# Fitting a minibinder to a core-binding domain

How does a small protein hold on to a surface that is both greasy and highly charged? That was the problem posed by the core-binding (CB) domain-containing protein from Schaedlerella arabinosiphila. Its mostly helical site mixed tryptophan, leucine and isoleucine with lysines, arginines and acidic residues, so a binder had to cover nonpolar surface without stranding the charges beside it.

The target sequence: MTVSRRCQMSKKDTALFWDTAHRYLDHYLKVIRQVSRHTIDSYRDCLNSFINYLDEVGHVSRKTISFHNFEKETLKRYQSWMVTERSLAPKTCNLRMTAIRALLEYAAQEYLWIMPFYTDAW

The starting binder, a 91-residue miniprotein: SPRLFLELELPDEDGGKISEERKERIKKEIIKALEEEAGIEGVSKSKINIYSYADMGFENDDPDEVAANIMIEGVPDVDIDLDKLEERLAQ

The predicted pose of the binder on its target:
């Protein structure tokens, strides 16, 4: 049944996202890059902020989020929203976008299909 | 390296986290289910990774349930009914 396969692909994409984000923060940054705990916590907070934006504004729940939600237009809307709706300082906005781009860079190394999202995020 | 991804909804028992004891029980059930439902043998517990949003340091969105995000490494490329596997594991 093609419908069942589509449902399985959607769940796979969500689980892939969470596994990738976890390995990025807990292994790649900590062990490979040897980044400080403060920086890892800052990046985690930045990613939490985007995940909350997707849930609250984008209507993308934690159960349906995937790297497809990191497309160029979504990131542009997030940047605009942080400035116009949240009035966040430029340093804060830049840090949050940096955290997103760094996750995409890592994810693209693991999964080639993510590479366009990374290149478009610049 | 092939990876199998699953997501289970579990009752929350530990502030959104999944205890190591609970993870070990789920890993045993996964190994048993892979053998019985898909004929896949020899999957090691060390190849099974289980994390909730809180285990990863992210915010939960449900006060009563925890989403167990599961990744299994080295699963052979066979036709696996993931919905049935997840349904069995949720019991």

Every structure and outcome here was computed, and none was measured. Each trial made one replacement in the parent, meaning the best design so far, and was judged against it.

## Trial 1: E59S

The E59S mutation was predicted to spare affinity for the target. In this binder loop, glutamate had hydrogen-bonded to target N52 and, through the backbone, to target N48 and R62. Serine gave up N52 but kept the backbone bonds and added a bond to N48, apparently a fair exchange. The parent stayed.

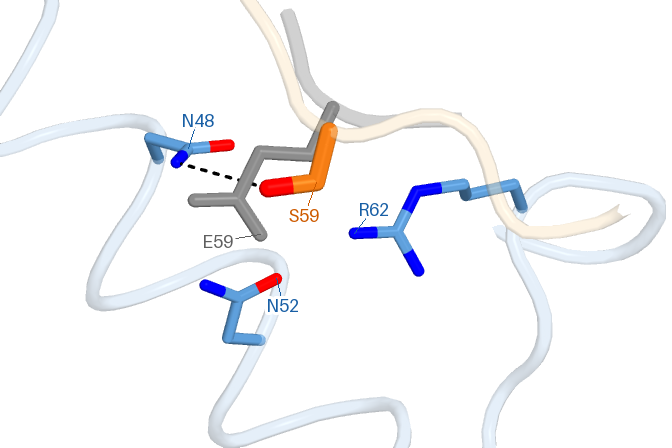
E59S near target N48, N52 and R62, with the old side chain gray, the new one orange and target residues blue. Dashes in these pictures mark polar contacts in a single prediction; the text goes by what most predictions agree on, which may be fewer bonds.

## Trial 2: D61Q

The D61Q variant was expected to bind less tightly than the parent and was dropped. The loop aspartate had rested against target R62 and formed a salt bridge with K63, despite the nearby negative charge of target D55. Glutamine could not be modelled in a reliable complex, suggesting that the attraction had outweighed the repulsion.

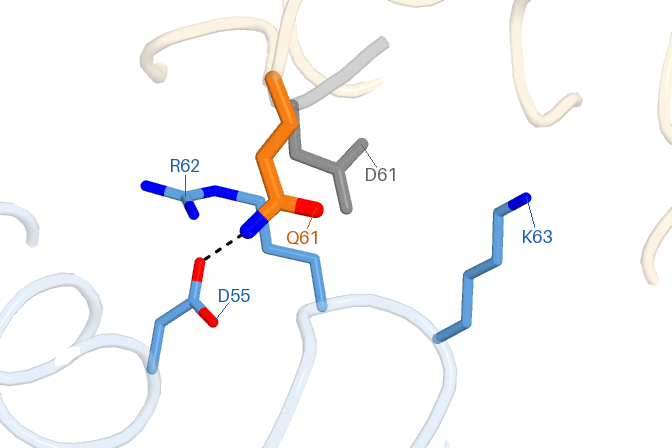
D61Q with target D55, R62 and K63.

## Trial 3: E7W

With E7W, the complex was predicted to form about as readily, so the parent stood. This glutamate in the binder's first strand had only grazed target T14 and K63. Tryptophan leaned on K63, but binder F5 lost touch with target K12, perhaps cancelling any benefit.

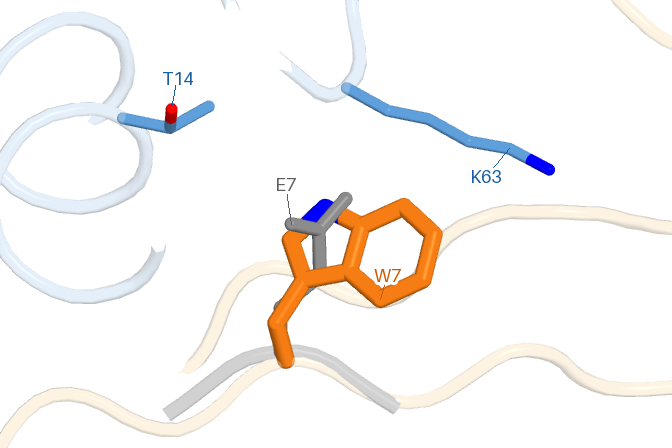
E7W with target T14 and K63.

## Trial 4: Y53D

The computed binding outcome for Y53D was a large loss, and it was discarded. The loop tyrosine had lain against target W18 and R62, hydrogen-bonding to the latter's backbone. Aspartate yielded no trustworthy pose. One plausible reading was that a carboxylate, which is costly to shield from water, sat poorly beside the tryptophan ring.

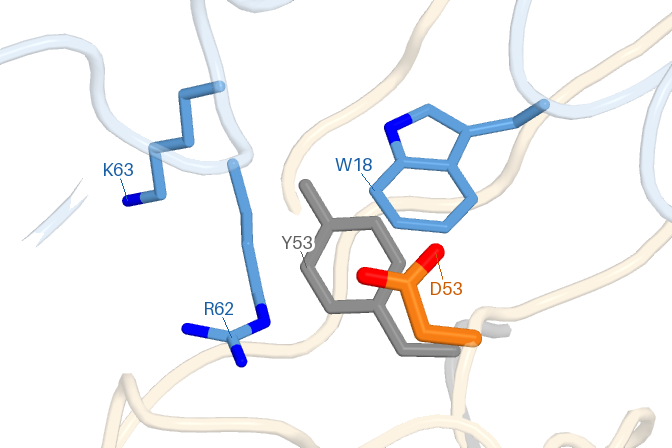
Y53D with target W18, R62 and K63.

## Trial 5: M71N

Predicted binding after M71N remained comparable, and methionine was retained. In the binder's third strand, asparagine preserved the packing against target D19 and added a hydrogen bond to it. Binder D62 and E65 paired with target K63, and binder V78 made a backbone bond to target K12, while binder F5 lost K12. None of this added up to an advantage.

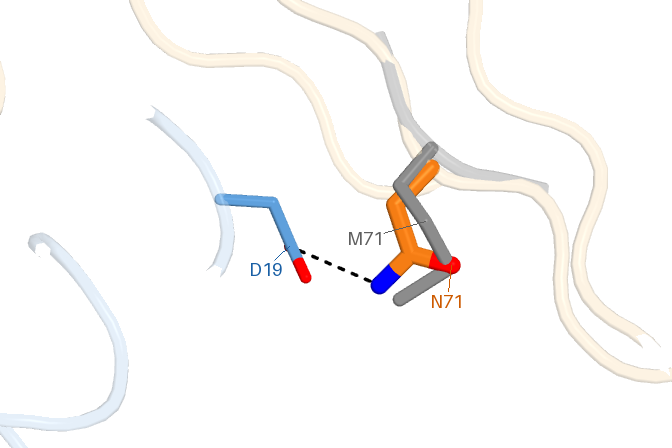
M71N with target D19.

## Trial 6: P76E

The P76E mutation boosted predicted affinity and became the parent. Yet neither proline nor glutamate made lasting contact with the target from this loop. The gains came elsewhere: binder D77 settled against target K12, binder D79 formed a salt bridge with it, and binder D62 paired with target K63. Removing the rigid proline may have let the acidic loop approach K12.

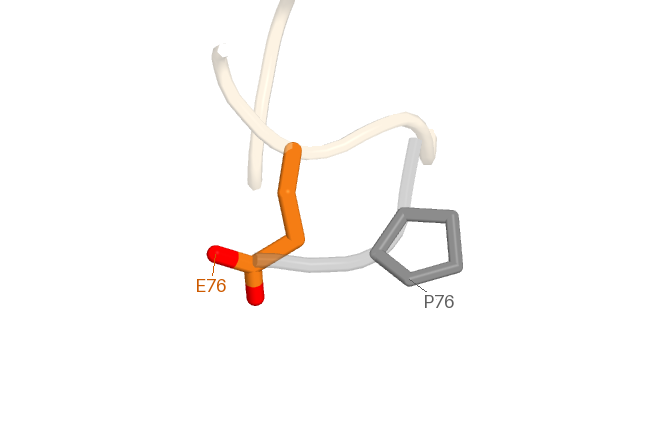
P76E, with the old binder laid onto the new pose and no target residue close enough to draw.

## Trial 7: E7Q

The E7Q variant was expected to bind about as well as the parent, which stayed. Glutamate had merely brushed target K11, T14 and K63, whereas the uncharged glutamine packed against T14. That small addition seemed to count for little in this setting.

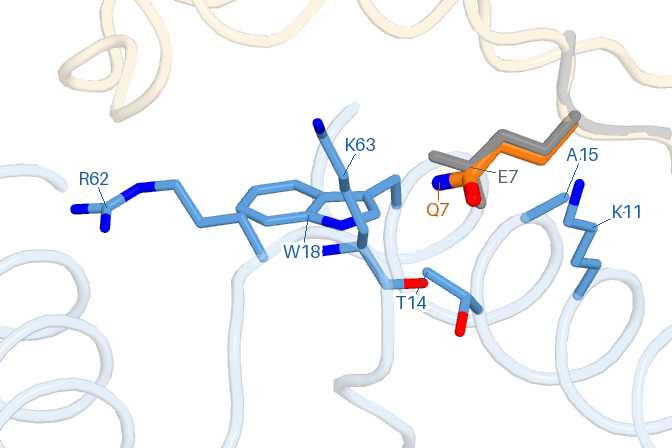
E7Q with target K11, T14, A15, W18, R62 and K63.

## Trial 8: V78D

With V78D, the complex was predicted to form less readily, so valine stayed. Its backbone hydrogen bond to target K12 disappeared, and aspartate found no stable partner. Binder F58 gained target L47, but binder E9 and D62 lost target K63, and binder E59 lost its salt bridge to target R62. Another acid in this loop was no automatic benefit.

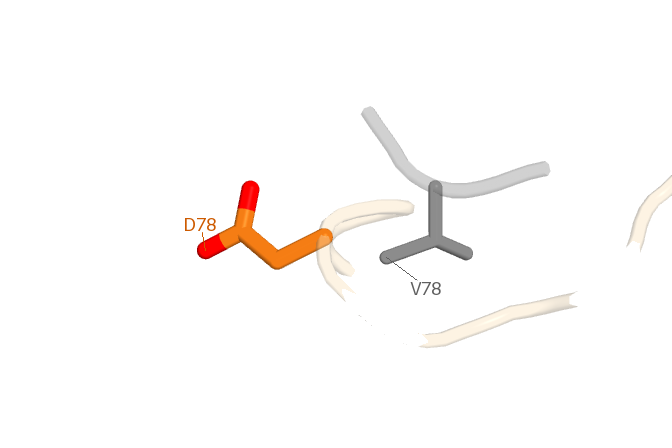
V78D, with no target residue close enough to draw.

## Trial 9: R3K

The computed outcome for R3K was a loss, and it was set aside. From the first strand, arginine had formed a salt bridge with target E110 and a hydrogen bond with Y111. Lysine lost these while remaining near the like charge of target R23. Arginine's reach and broad guanidinium group probably mattered more than charge alone.

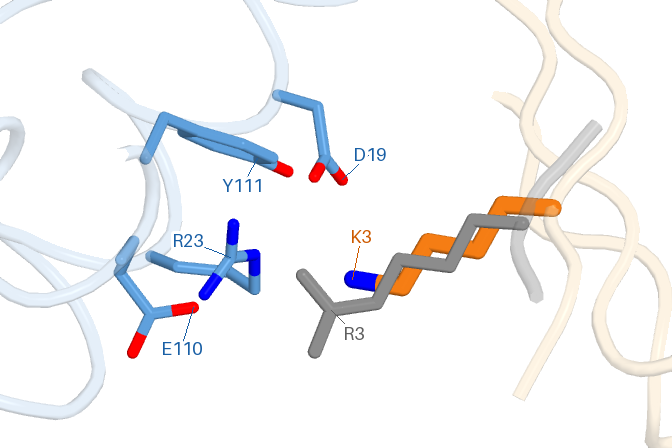
R3K with target D19, R23, E110 and Y111.

## Trial 10: Y53A

Predicted binding after Y53A improved, and the replacement was carried forward. Alanine surrendered tyrosine's contacts with target R62 but still touched W18. Meanwhile, binder E7 packed against target K11 and T14, and binder Y51 hydrogen-bonded to target H22. A smaller side chain may have let the surfaces settle together, provided that it was nonpolar, unlike the earlier aspartate.

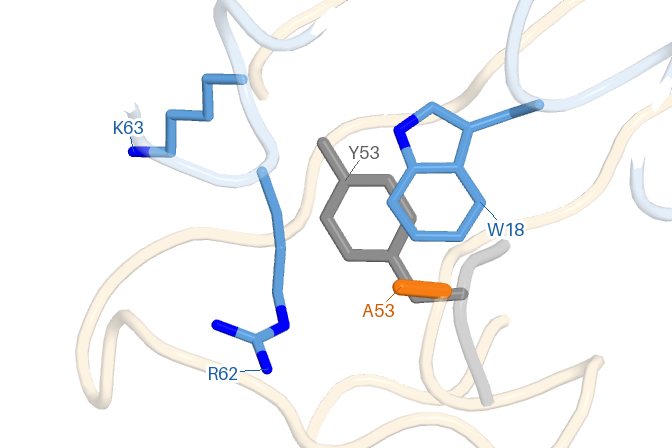
Y53A with target W18, R62 and K63.

## Trial 11: E59K

The E59K mutation compromised predicted affinity and was not kept. Lysine held the backbone bond to target R62 but lost glutamate's contacts with N48 and N52, and binder Y51 lost its bond to target H22. Serine had been tolerated while still engaging N48, so losing that residue, or bringing positive charge near R62, was the likely cost.

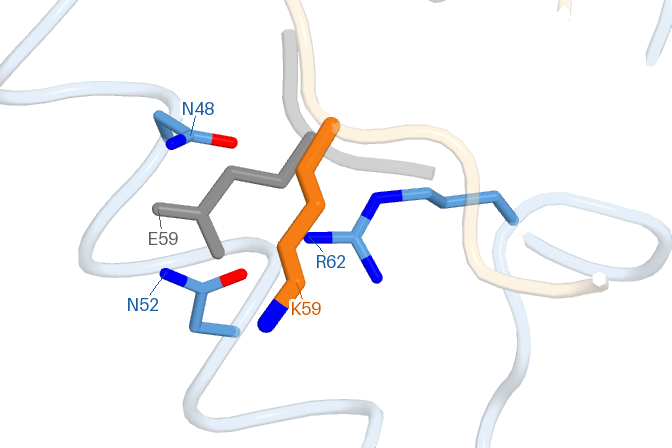
E59K with target N48, N52 and R62.

## Trial 12: G57L

The G57L variant was expected to bind less tightly, leaving the parent in place. Leucine packed against target R44, which glycine had scarcely reached, but binder E59 lost its backbone bond to target N48. Glycine permits unusual backbone angles, and this loop may have needed that freedom.

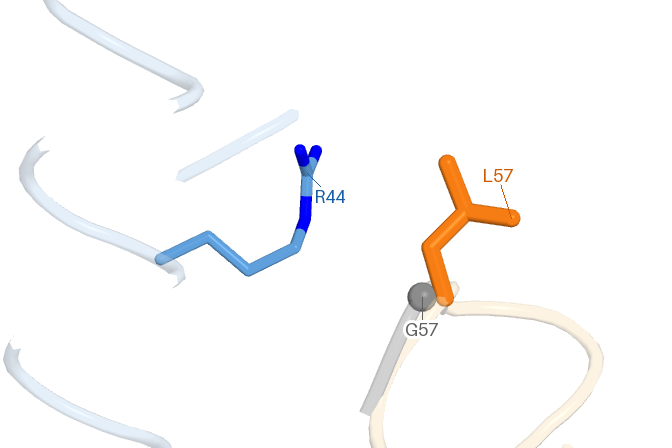
G57L with target R44.

## Trial 13: V78T

With V78T, the complex was predicted to form less readily, and valine again stayed. Like aspartate, threonine lost the backbone bond to target K12. Binder D83 and E86 gained bonds to target Q8, and E86 paired with target K11, but binder E7 lost target K11 and T14, and binder E65 lost target K63. Since threonine nearly matches valine's shape, nonpolar character may have been what positioned the loop.

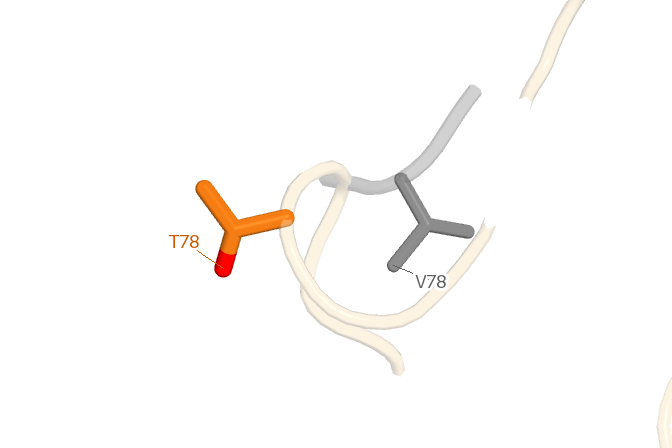
V78T, with no target residue close enough to draw.

## Trial 14: E7Q

The computed outcome for E7Q, on a parent now carrying Y53A, was a gain, and it was adopted. Glutamine kept glutamate's packing on target K11 and T14 but released K63. Binder E9 also left K63, and binder E59 lost its backbone bond to target N48. Those changes did not explain the gain, though an amide may have suited the position once it sat closer to the target.

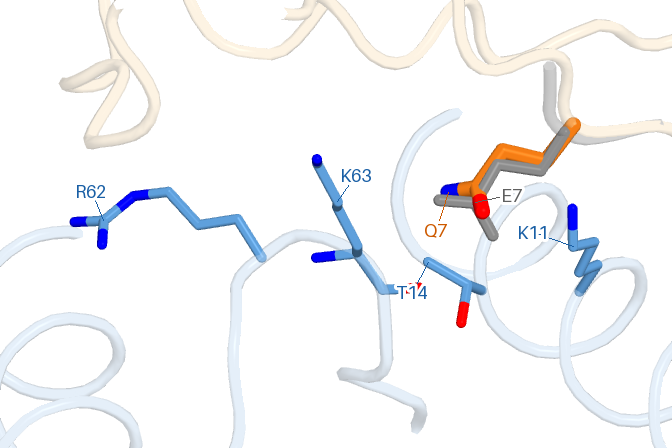
E7Q with target K11, T14, R62 and K63.

## Trial 15: F5W

Predicted binding after F5W deteriorated, so phenylalanine remained. It had spanned target K12, A15, L16 and D19 from the first strand. Tryptophan exchanged D19 for target Y111, suggesting that the larger ring fitted this patch less comfortably.

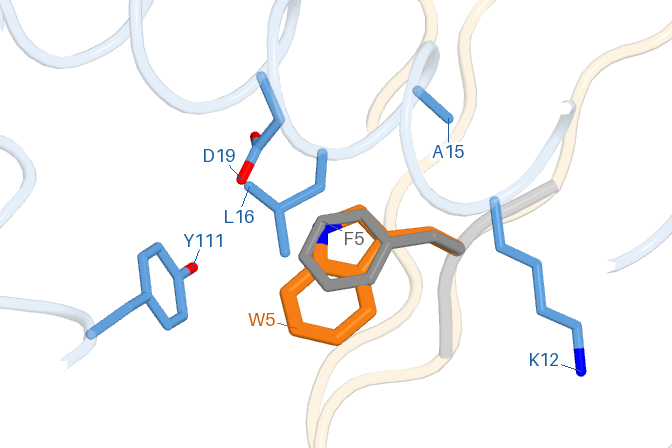
F5W with target K12, A15, L16, D19 and Y111.

## Trial 16: M71H

The M71H mutation was predicted to compromise affinity and was dropped. Histidine packed on target D19 as methionine had and added a hydrogen bond, while binder E9 paired with target K11. Asparagine had made the same D19 contacts without penalty on an earlier parent, so the contacts left this loss unexplained.

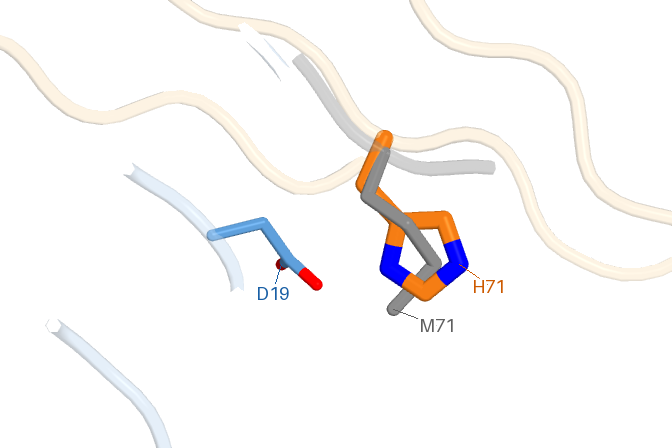
M71H with target D19.

## Trial 17: L6I

The L6I variant was expected to bind as well as the parent, which was retained. Leucine and isoleucine alike only skimmed target A15 from the first strand, so moving a methyl branch presumably changed little at the interface.

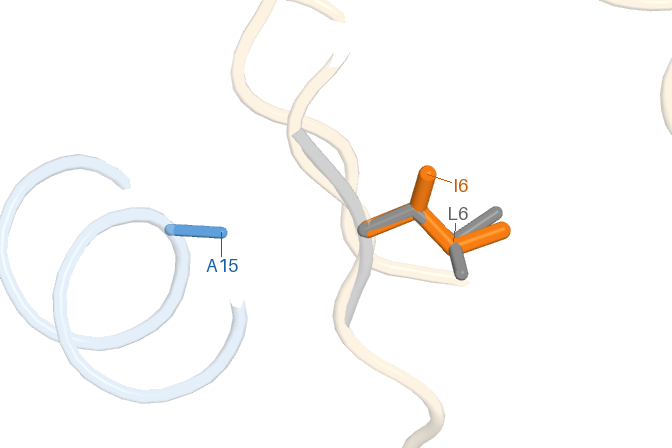
L6I with target A15.

## Trial 18: I80M

With I80M, the complex was predicted to form about as readily, and the parent stood. Methionine preserved this loop's backbone hydrogen bond to target Q8, and binder D77 gained packing on target K12. A backbone contact could plausibly accommodate either nonpolar side chain.

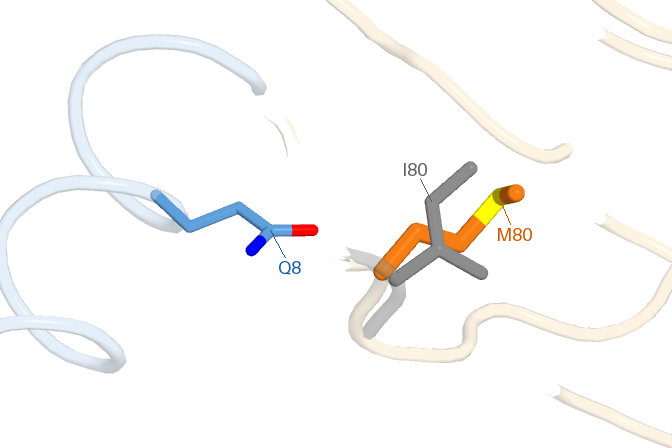
I80M with target Q8.

## Trial 19: M56W

The computed outcome for M56W was a wash, so methionine stayed. It had covered target W18 and H22, with a backbone bond to R44. Tryptophan spread over target W18, A21, L25, R44, L47 and I51, and the backbone bond moved to N48. However, binder F58 gave up target L25 and R44 for R62, and binder Y51 traded its bond with target H22 for one with D19. The larger ring seemed mainly to take over its neighbor's ground.

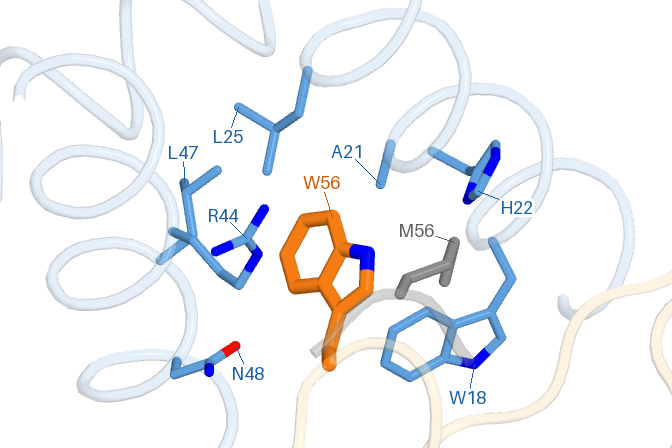
M56W with target W18, A21, H22, L25, R44, L47 and N48.

## What the predictions favored

The best design carried E7Q+Y53A+P76E. It was predicted to bind far better than the starting binder, with a confidently modelled interface.

Its sequence: SPRLFLQLELPDEDGGKISEERKERIKKEIIKALEEEAGIEGVSKSKINIYSAADMGFENDDPDEVAANIMIEGVEDVDIDLDKLEERLAQ

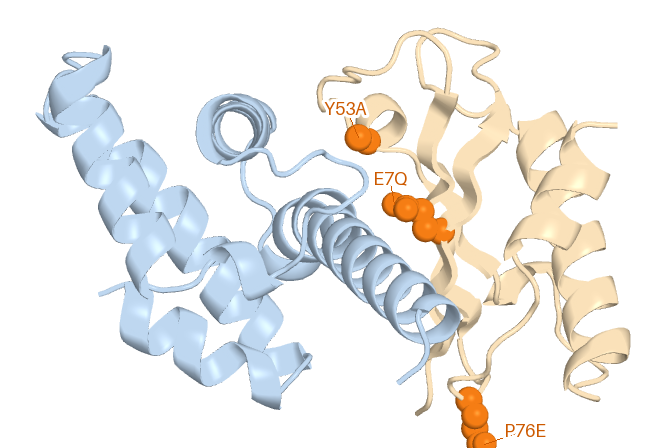
The final complex, with the target pale blue, the binder pale orange and side chains that differ from the start as orange spheres.

The predictions favored nonpolar cover around target W18: a small alanine at binder position 53, methionine at 56, and F58 reaching on to target L25, L47 and I51, although F58 itself was never varied. Binder F5 suited the patch around target A15 and L16, and neutral glutamine at position 7 suited target K11 and T14 once alanine was in place.

Around that center, they favored well-placed charges and hydrogen bonds. Binder R3 met target E110 and Y111, and binder position 59 needed a residue able to engage target N48. Binder D61, D62 and E65 answered target R62 and K63. With glutamate replacing proline at 76 and valine kept at 78, binder D77 and D79 paired with target K12.

The choices to avoid on the binder were aspartate at 53, lysine at 3 or 59, glutamine at 61, polar residues at 78, histidine at 71, and extra bulk at 5 or 57. In these models, a side chain's own new contacts were a poor guide to success, and what it allowed its neighbors to do often seemed to matter more.